A tyrosine on a β-strand, next to a leucine-rich patch of helix and loop, marks the binding site on this target, an OmpR/PhoB-type domain-containing protein from the Terrabacteria group. The binder was a 66-residue minibinder with three helices. All structures and all changes in binding were predicted computationally, and none was confirmed by measurement.

Target sequence: MSEKNVLFMARTTRFHDFARTLTSTMGVEVYAATPDSPNATHDFDLLILDVDGLRNDRLDHIAKWLDGRGSIPMLLIADEDALASLRIPSRARVDFICSGATELELEIRARRLMGEEDPFAGDDILTVDGMTINLATYQVYLDDEPVDLTLMEYSLLSFLATHPNRAYSREVLLHRVWGFEYCGGTRTVDVHIRRIRSKIGPQIAAHITTVRGVGYLFKE

Starting binder: QPPEVKLTPELARRIRRYMARLKTEAEYRRGLARLQRKRAASTDPNQKGVYQLMITRIEEKLEKLQ

Modelled complex:
């Protein structure tokens, strides 16, 4: 029941023994990946990212990739120089440690990030520019002001935003968002997209891309 | 007729309360089946929409557990 997986992302191997210690102290499985092409063959409960050699655009890309996979916490390994030059992602569940940190500090921070979060409660937050979607409370904010959505507007927006960079036909959207037995036409999807775009404003609406002859996608 | 219900704070709290009960993969799968039956039995388009939102969220969580 309490088996946890950790994805360790680094350009170098200098912290492999460090991350492997987590297996013995916390009973977690640790998998490795490269920050240059984020990919995971297993689900995971924590991302540990060594920021050595990364610039802001790569860090932002990784953070967006992680946000697309749900409310997974991130622990950054970063020296003072990196902290001074990097923009730490503005997300609910991030922390950092220095590269000189002890195994005990790593364990404490990792436990805090993983152990305080019920995967069924609380912190599923998507942020797109000035828009925030809280998937656990079903609330949408634009520049910290609530956005009044109907049930189906929220359902369509949240579905697209949780499946970014993937084009969905109107028929698939109708089935996934309205349900398999829904009798309305696919124009219902178009009407709701138009309403959503009007409510979230042109900057955020540009993320909802019409793909001619295909349907819609949410572009990160 | 398509659902037009506003997603009020009260409706959101009811959905959250139901979802918070589900902890394990088995509970998600039983909850999914139950909601699918309730949606099929309902004649109210607004209630069908609520069930569908919950179904979609459970399906997403089951994908992550796999």

Each design was made from, and compared with, the best design up to that point, termed the parent.

## Design 1: E4→K

Binder E4, in the N-terminal loop, formed a salt bridge with target R195. For this binder, E4→K was predicted to hinder binding severely. The complex could not be modelled reliably, which left the cause open, and E4 was retained.

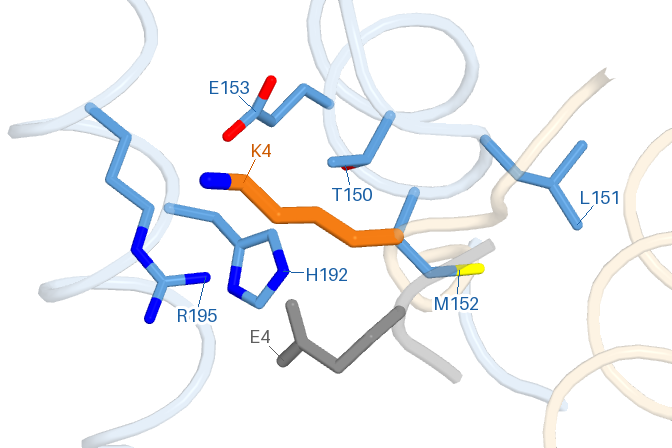
E4→K laid onto the parent's pose near target T150, H192 and R195, with the old side chain gray, the new one orange and target residues blue. These views use one predicted model apiece and draw its polar contacts as dashes; the text goes by what most predictions agree on, which may be fewer bonds.

## Design 2: A12→R

Binder A12, in helix 1, rested against target Y138. A12→R was judged a gain for predicted binding and was carried forward. The arginine kept the Y138 contact, reached target Q139 and hydrogen-bonded to the backbone of target T137. Its length and polar tip probably let it cover surface beyond the reach of alanine.

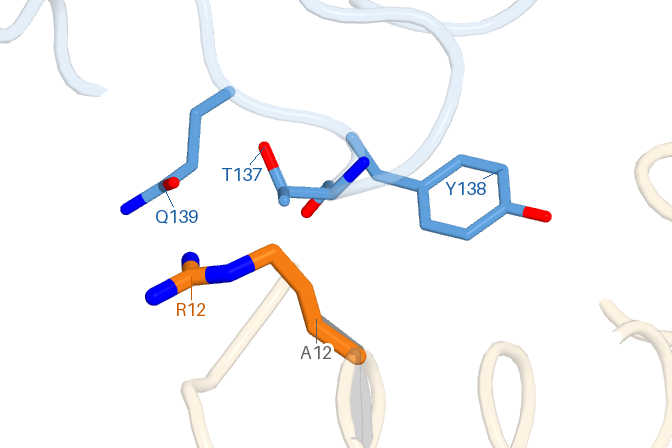
A12→R beside target T137, Y138 and Q139, with the old binder laid onto the new pose.

## Design 3: T56→L

The substitution T56→L was made in binder helix 3, where threonine hydrogen-bonded to the backbone of target R176. The computed outcome was an improvement, and this design became the parent. Leucine gave up the hydrogen bond but lay against target F159, R176 and V177, suggesting that nonpolar bulk suited this largely hydrophobic spot better.

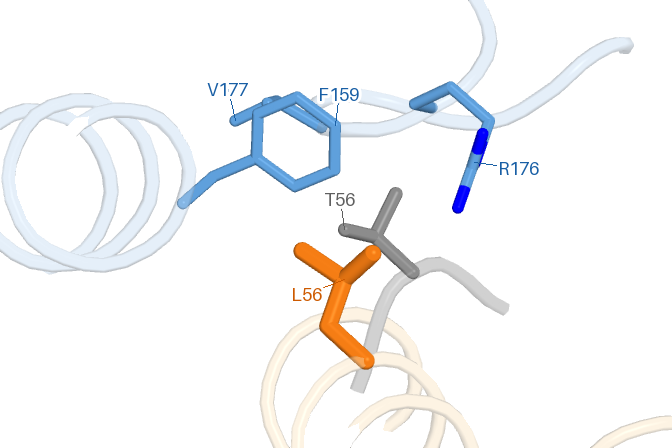
T56→L with target F159, R176 and V177.

## Design 4: P3→V and R57→M

Binder P3, in the N-terminal loop, grazed target M152. Binder R57, in helix 3, formed a salt bridge with target D124 and met target L135 through both packing and a hydrogen bond to its backbone. The P3→V, R57→M form was predicted to grip the target far less tightly and was discarded. V3 made no lasting contact, and M57 touched only target Y138. Losing the arginine's polar interactions was a plausible cause, although the proline substitution may have contributed.

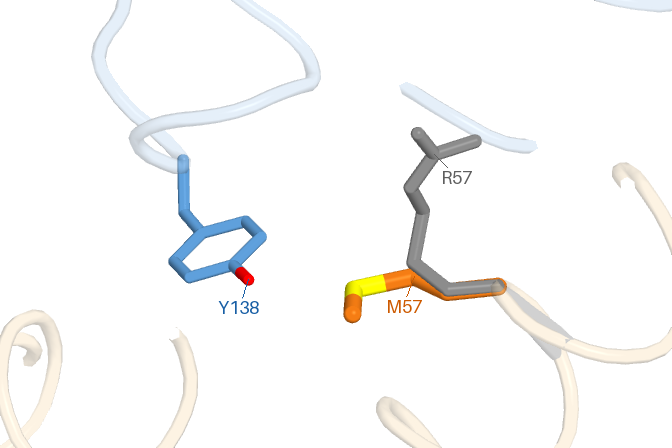
R57→M beside target Y138, with the old binder laid onto the new pose.

## Design 5: L56→H and E60→D

In binder helix 3, L56 contacted target F159, R176 and V177, while E60 lay against target T162. Together, L56→H and E60→D were predicted to hinder binding, so the parent stood. Histidine hydrogen-bonded to the target R176 backbone but lost V177, and the shorter aspartate only brushed target T162 and H163. Poorer packing at either position could have been responsible.

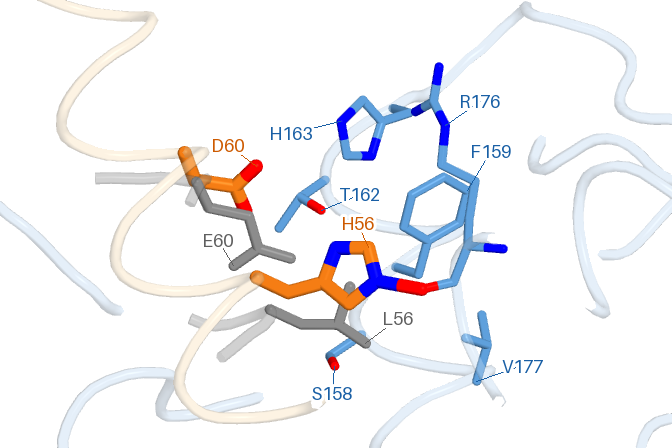
L56→H and E60→D among target F159, T162, H163, R176 and V177.

## Design 6: V5→I and E60→Y

Binder V5, in the N-terminal loop, lay against target L151 and shared a backbone hydrogen bond with it, while binder E60 touched target T162. In the model, V5→I with E60→Y was a gain for binding, and both were kept. Isoleucine reproduced the valine's contacts, and tyrosine spanned target T162 and L135. The aromatic ring may have covered more nonpolar surface, but neither substitution was tested alone.

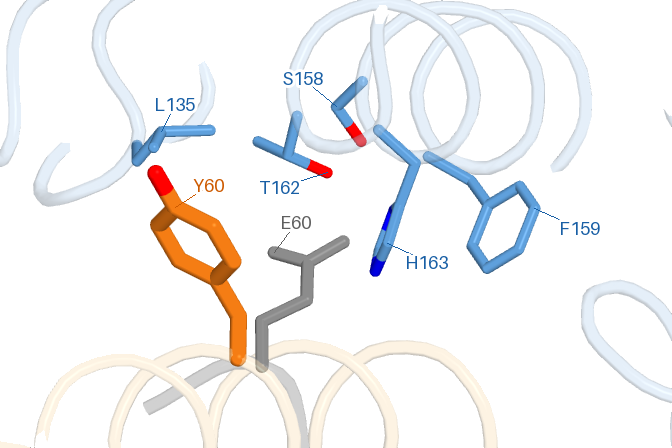
E60→Y among target L135, S158, F159, T162 and H163.

## Design 7: S42→E

The substitution S42→E was made at a binder loop position with no persistent target contact. The computed outcome was essentially no change, and the parent stood. Glutamate also stayed clear of the target, presumably leaving its charge in solvent.

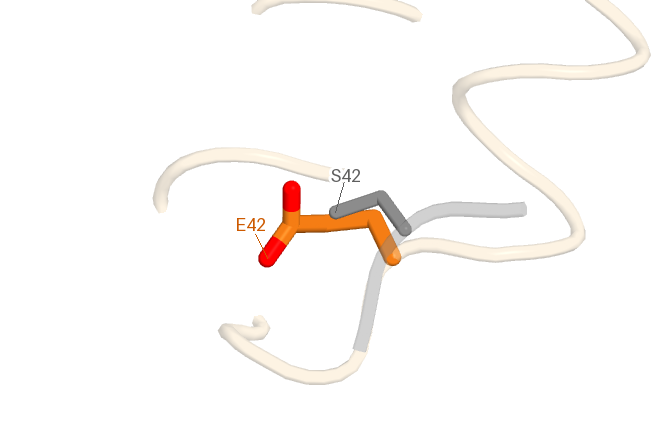
S42→E, with no target residue close enough to be drawn.

## Design 8: E4→R

Binder E4 still formed its salt bridge with target R195. The E4→R form was predicted to grip the target about as tightly and was not adopted. Arginine found no stable partner, so the bridge appeared dispensable in this parent. Charge reversal alone therefore seemed insufficient to explain design 1, which had a different parent, and the contacts did not account for the contrast.

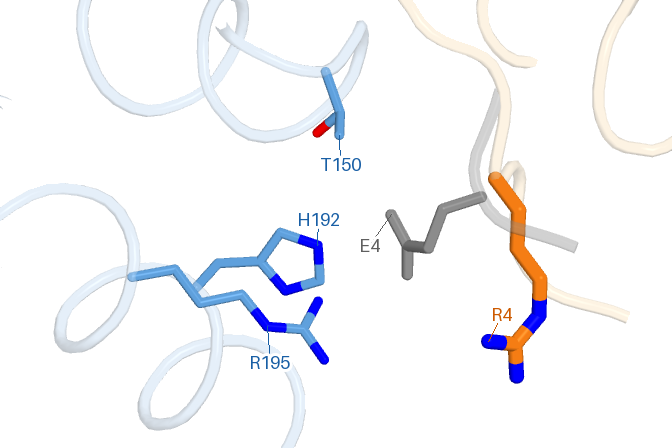
E4→R near target T150, H192 and R195.

## Design 9: R16→S and Q52→Y

Binder R16, in helix 1, lay against target T137. Binder Q52, in helix 3, hydrogen-bonded to the target R176 backbone and touched target G179. For this binder, R16→S with Q52→Y was predicted to hinder binding greatly, and both were dropped.

Serine hydrogen-bonded to the target A136 backbone, while tyrosine kept the bond to R176 and spread across target R176 to G179. However, binder L7 and L53 both lost contact with target L151, and L53 also lost target S155. The bulky ring may have shifted the binder off this patch, though the shortened side chain at position 16 could also have mattered.

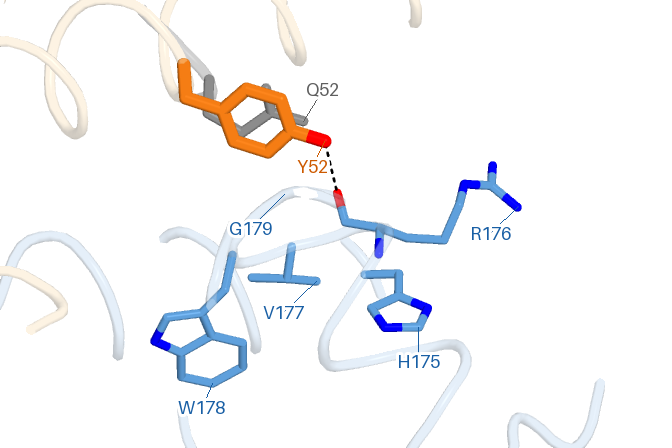
Q52→Y beside target H175, R176, V177, W178 and G179.

## Design 10: P2→E and K6→M

In the binder's N-terminal loop, P2 had no regular target partner and K6 only skimmed target L151. P2→E with K6→M counted as a gain for predicted binding, and this design became the parent. Glutamate lay against target Y182 and hydrogen-bonded to it, while methionine ran along target D148, L149 and T150. Either or both may have secured the loop more firmly.

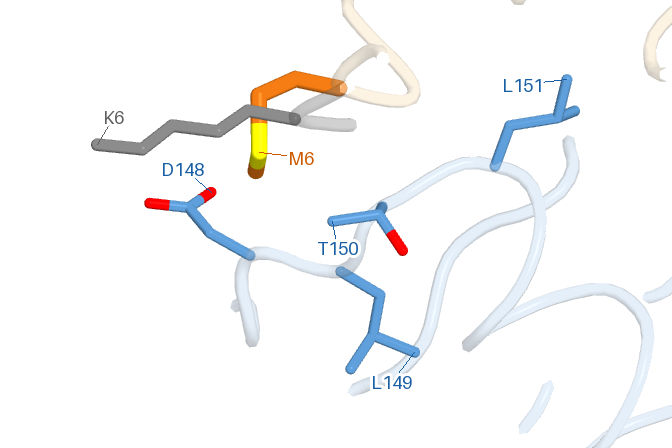
K6→M alongside target D148, L149, T150 and L151.

## Design 11: K64→R

The substitution K64→R was made near the end of binder helix 3, where lysine did not consistently reach the target. The computed outcome was no appreciable change, and K64 was retained. Arginine formed a salt bridge with target D123, but such a peripheral pair was probably too exposed to water to add much.

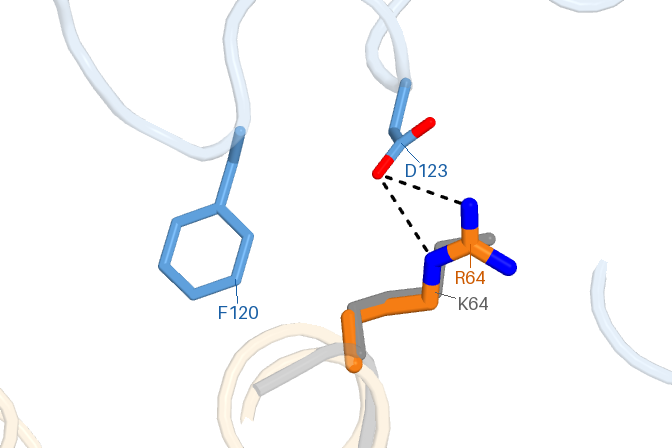
K64→R near target F120 and D123, with the old binder laid onto the new pose.

## Design 12: Y28→L and G49→A

Binder Y28, in helix 2, grazed target F120, and binder G49, in helix 3, grazed target L151 and M152. The Y28→L, G49→A form was expected to grip the target about as tightly, and the parent stood. Leucine fell away from the target, while alanine kept the same light contacts. Both positions seemed marginal to the interface.

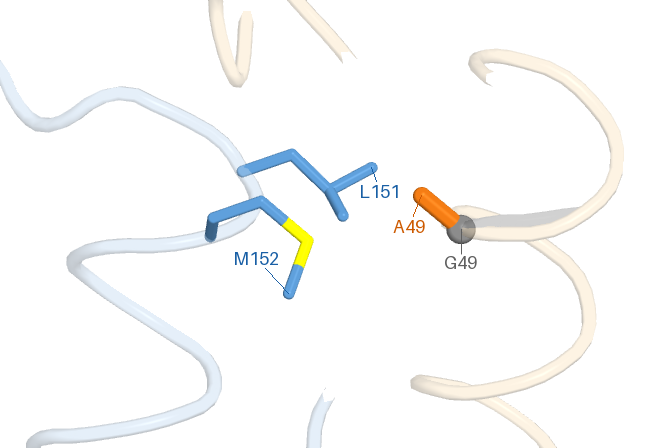
G49→A beside target L151 and M152, with the old binder laid onto the new pose.

## Design 13: R12→D and L56→G

Binder R12 lay against target Y138 and Q139, and binder L56 against target F159. Together, R12→D and L56→G were predicted to hinder binding severely and were discarded. No trustworthy pose emerged from which to read new contacts. Both substitutions shortened side chains favored earlier, and glycine may also have destabilized helix 3, but their effects could not be separated.

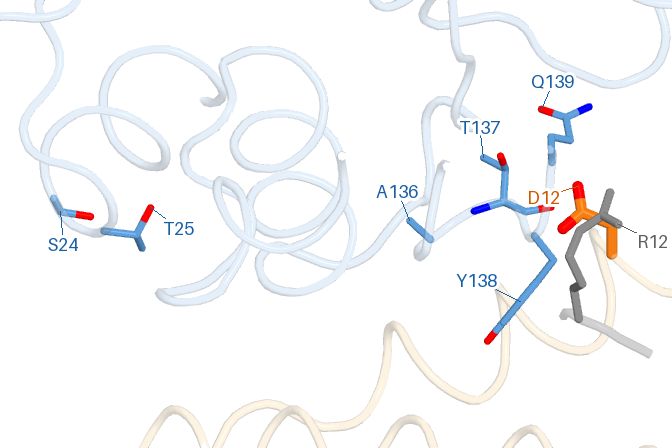
R12→D near target A136, T137, Y138 and Q139.

## Design 14: R57→W and Y60→N

Binder R57 bridged to target D124, hydrogen-bonded to the target L135 backbone and lay against target L135 and Y138. Binder Y60 covered target L135 and T162. In the model, R57→W with Y60→N was a loss for binding, so neither was kept. Tryptophan preserved the hydrogen bond and the Y138 contact but not the salt bridge, and asparagine scarcely reached T162. The missing charge pair, the loss of packing on L135, or both probably accounted for the decline.

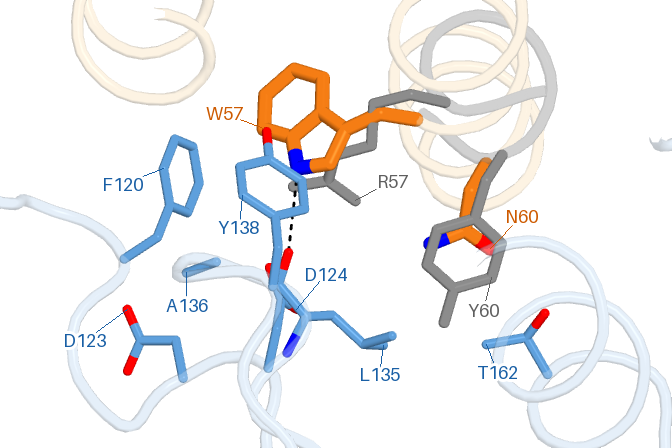
R57→W and Y60→N among target D124, L135, Y138 and T162.

## Design 15: S42→E and K64→R

S42→E and K64→R were combined at binder positions that both lacked stable target contacts. The computed outcome was again little or no change, and the parent stood. E42 remained free, and R64 only brushed target D123 and D124. Salt bridges appeared elsewhere, from binder K61 to target D118 and binder E63 to target R176, without evident benefit.

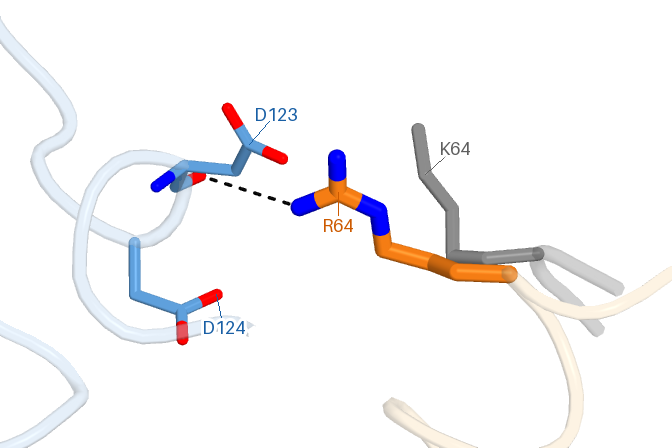
K64→R near target D123 and D124.

## Design 16: Q1→N

Binder Q1, at the N-terminus, had no sustained contact with the target. The Q1→N form was predicted to grip about as tightly and was not adopted. Asparagine likewise made no lasting contact, as might be expected at a loose chain end.

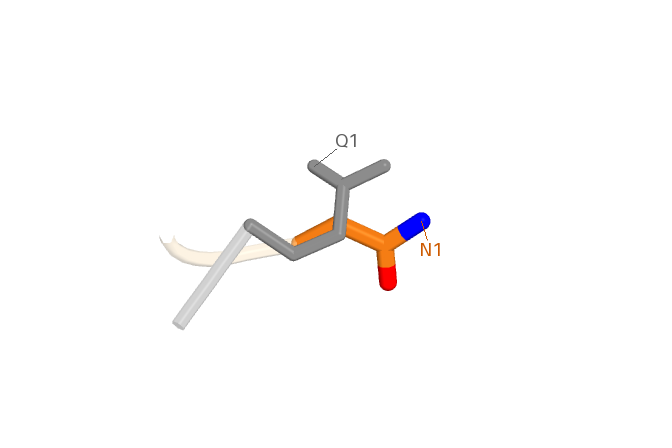
Q1→N, with no target residue near enough to be shown.

## Final design and target preferences

Design 10 was the best overall, carrying P2→E, V5→I, K6→M, A12→R, T56→L and E60→Y. It was predicted to bind far better than the starting binder, with a confidently modelled interface.

Final binder: QEPEIMLTPELRRRIRRYMARLKTEAEYRRGLARLQRKRAASTDPNQKGVYQLMILRIEYKLEKLQ

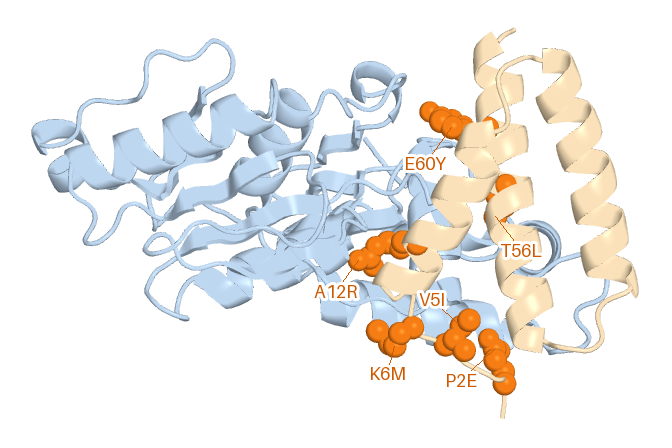
The final complex, with the target pale blue, the binder pale orange and the side chains that differ from the start as orange spheres.

The predictions favored a hydrophobic center, with binder I5, L7 and L53 around target L151, and backbone hydrogen bonds from I5 and L7 to target L151 and L149. Binder I15 and a long arginine at position 12 covered target Y138, and leucine at position 56 suited target F159. These substitutions at 12 and 56 were the only ones shown to improve predicted binding on their own.

Paired substitutions also favored glutamate at binder position 2 against target Y182, methionine at 6 along target D148 to T150, and tyrosine at 60 over target L135 and T162. They supported keeping binder R57 for target D124 and L135, along with R16 and Q52.

The predictions disfavored designs that shortened binder residues 12, 56 or 60, removed the charge at 57, or disturbed packing on target L151, although that evidence came from double substitutions. Lysine at position 4 was disfavored in the one parent tested. The substitutions tried at binder positions 1, 28, 42, 49 and 64 made little predicted difference.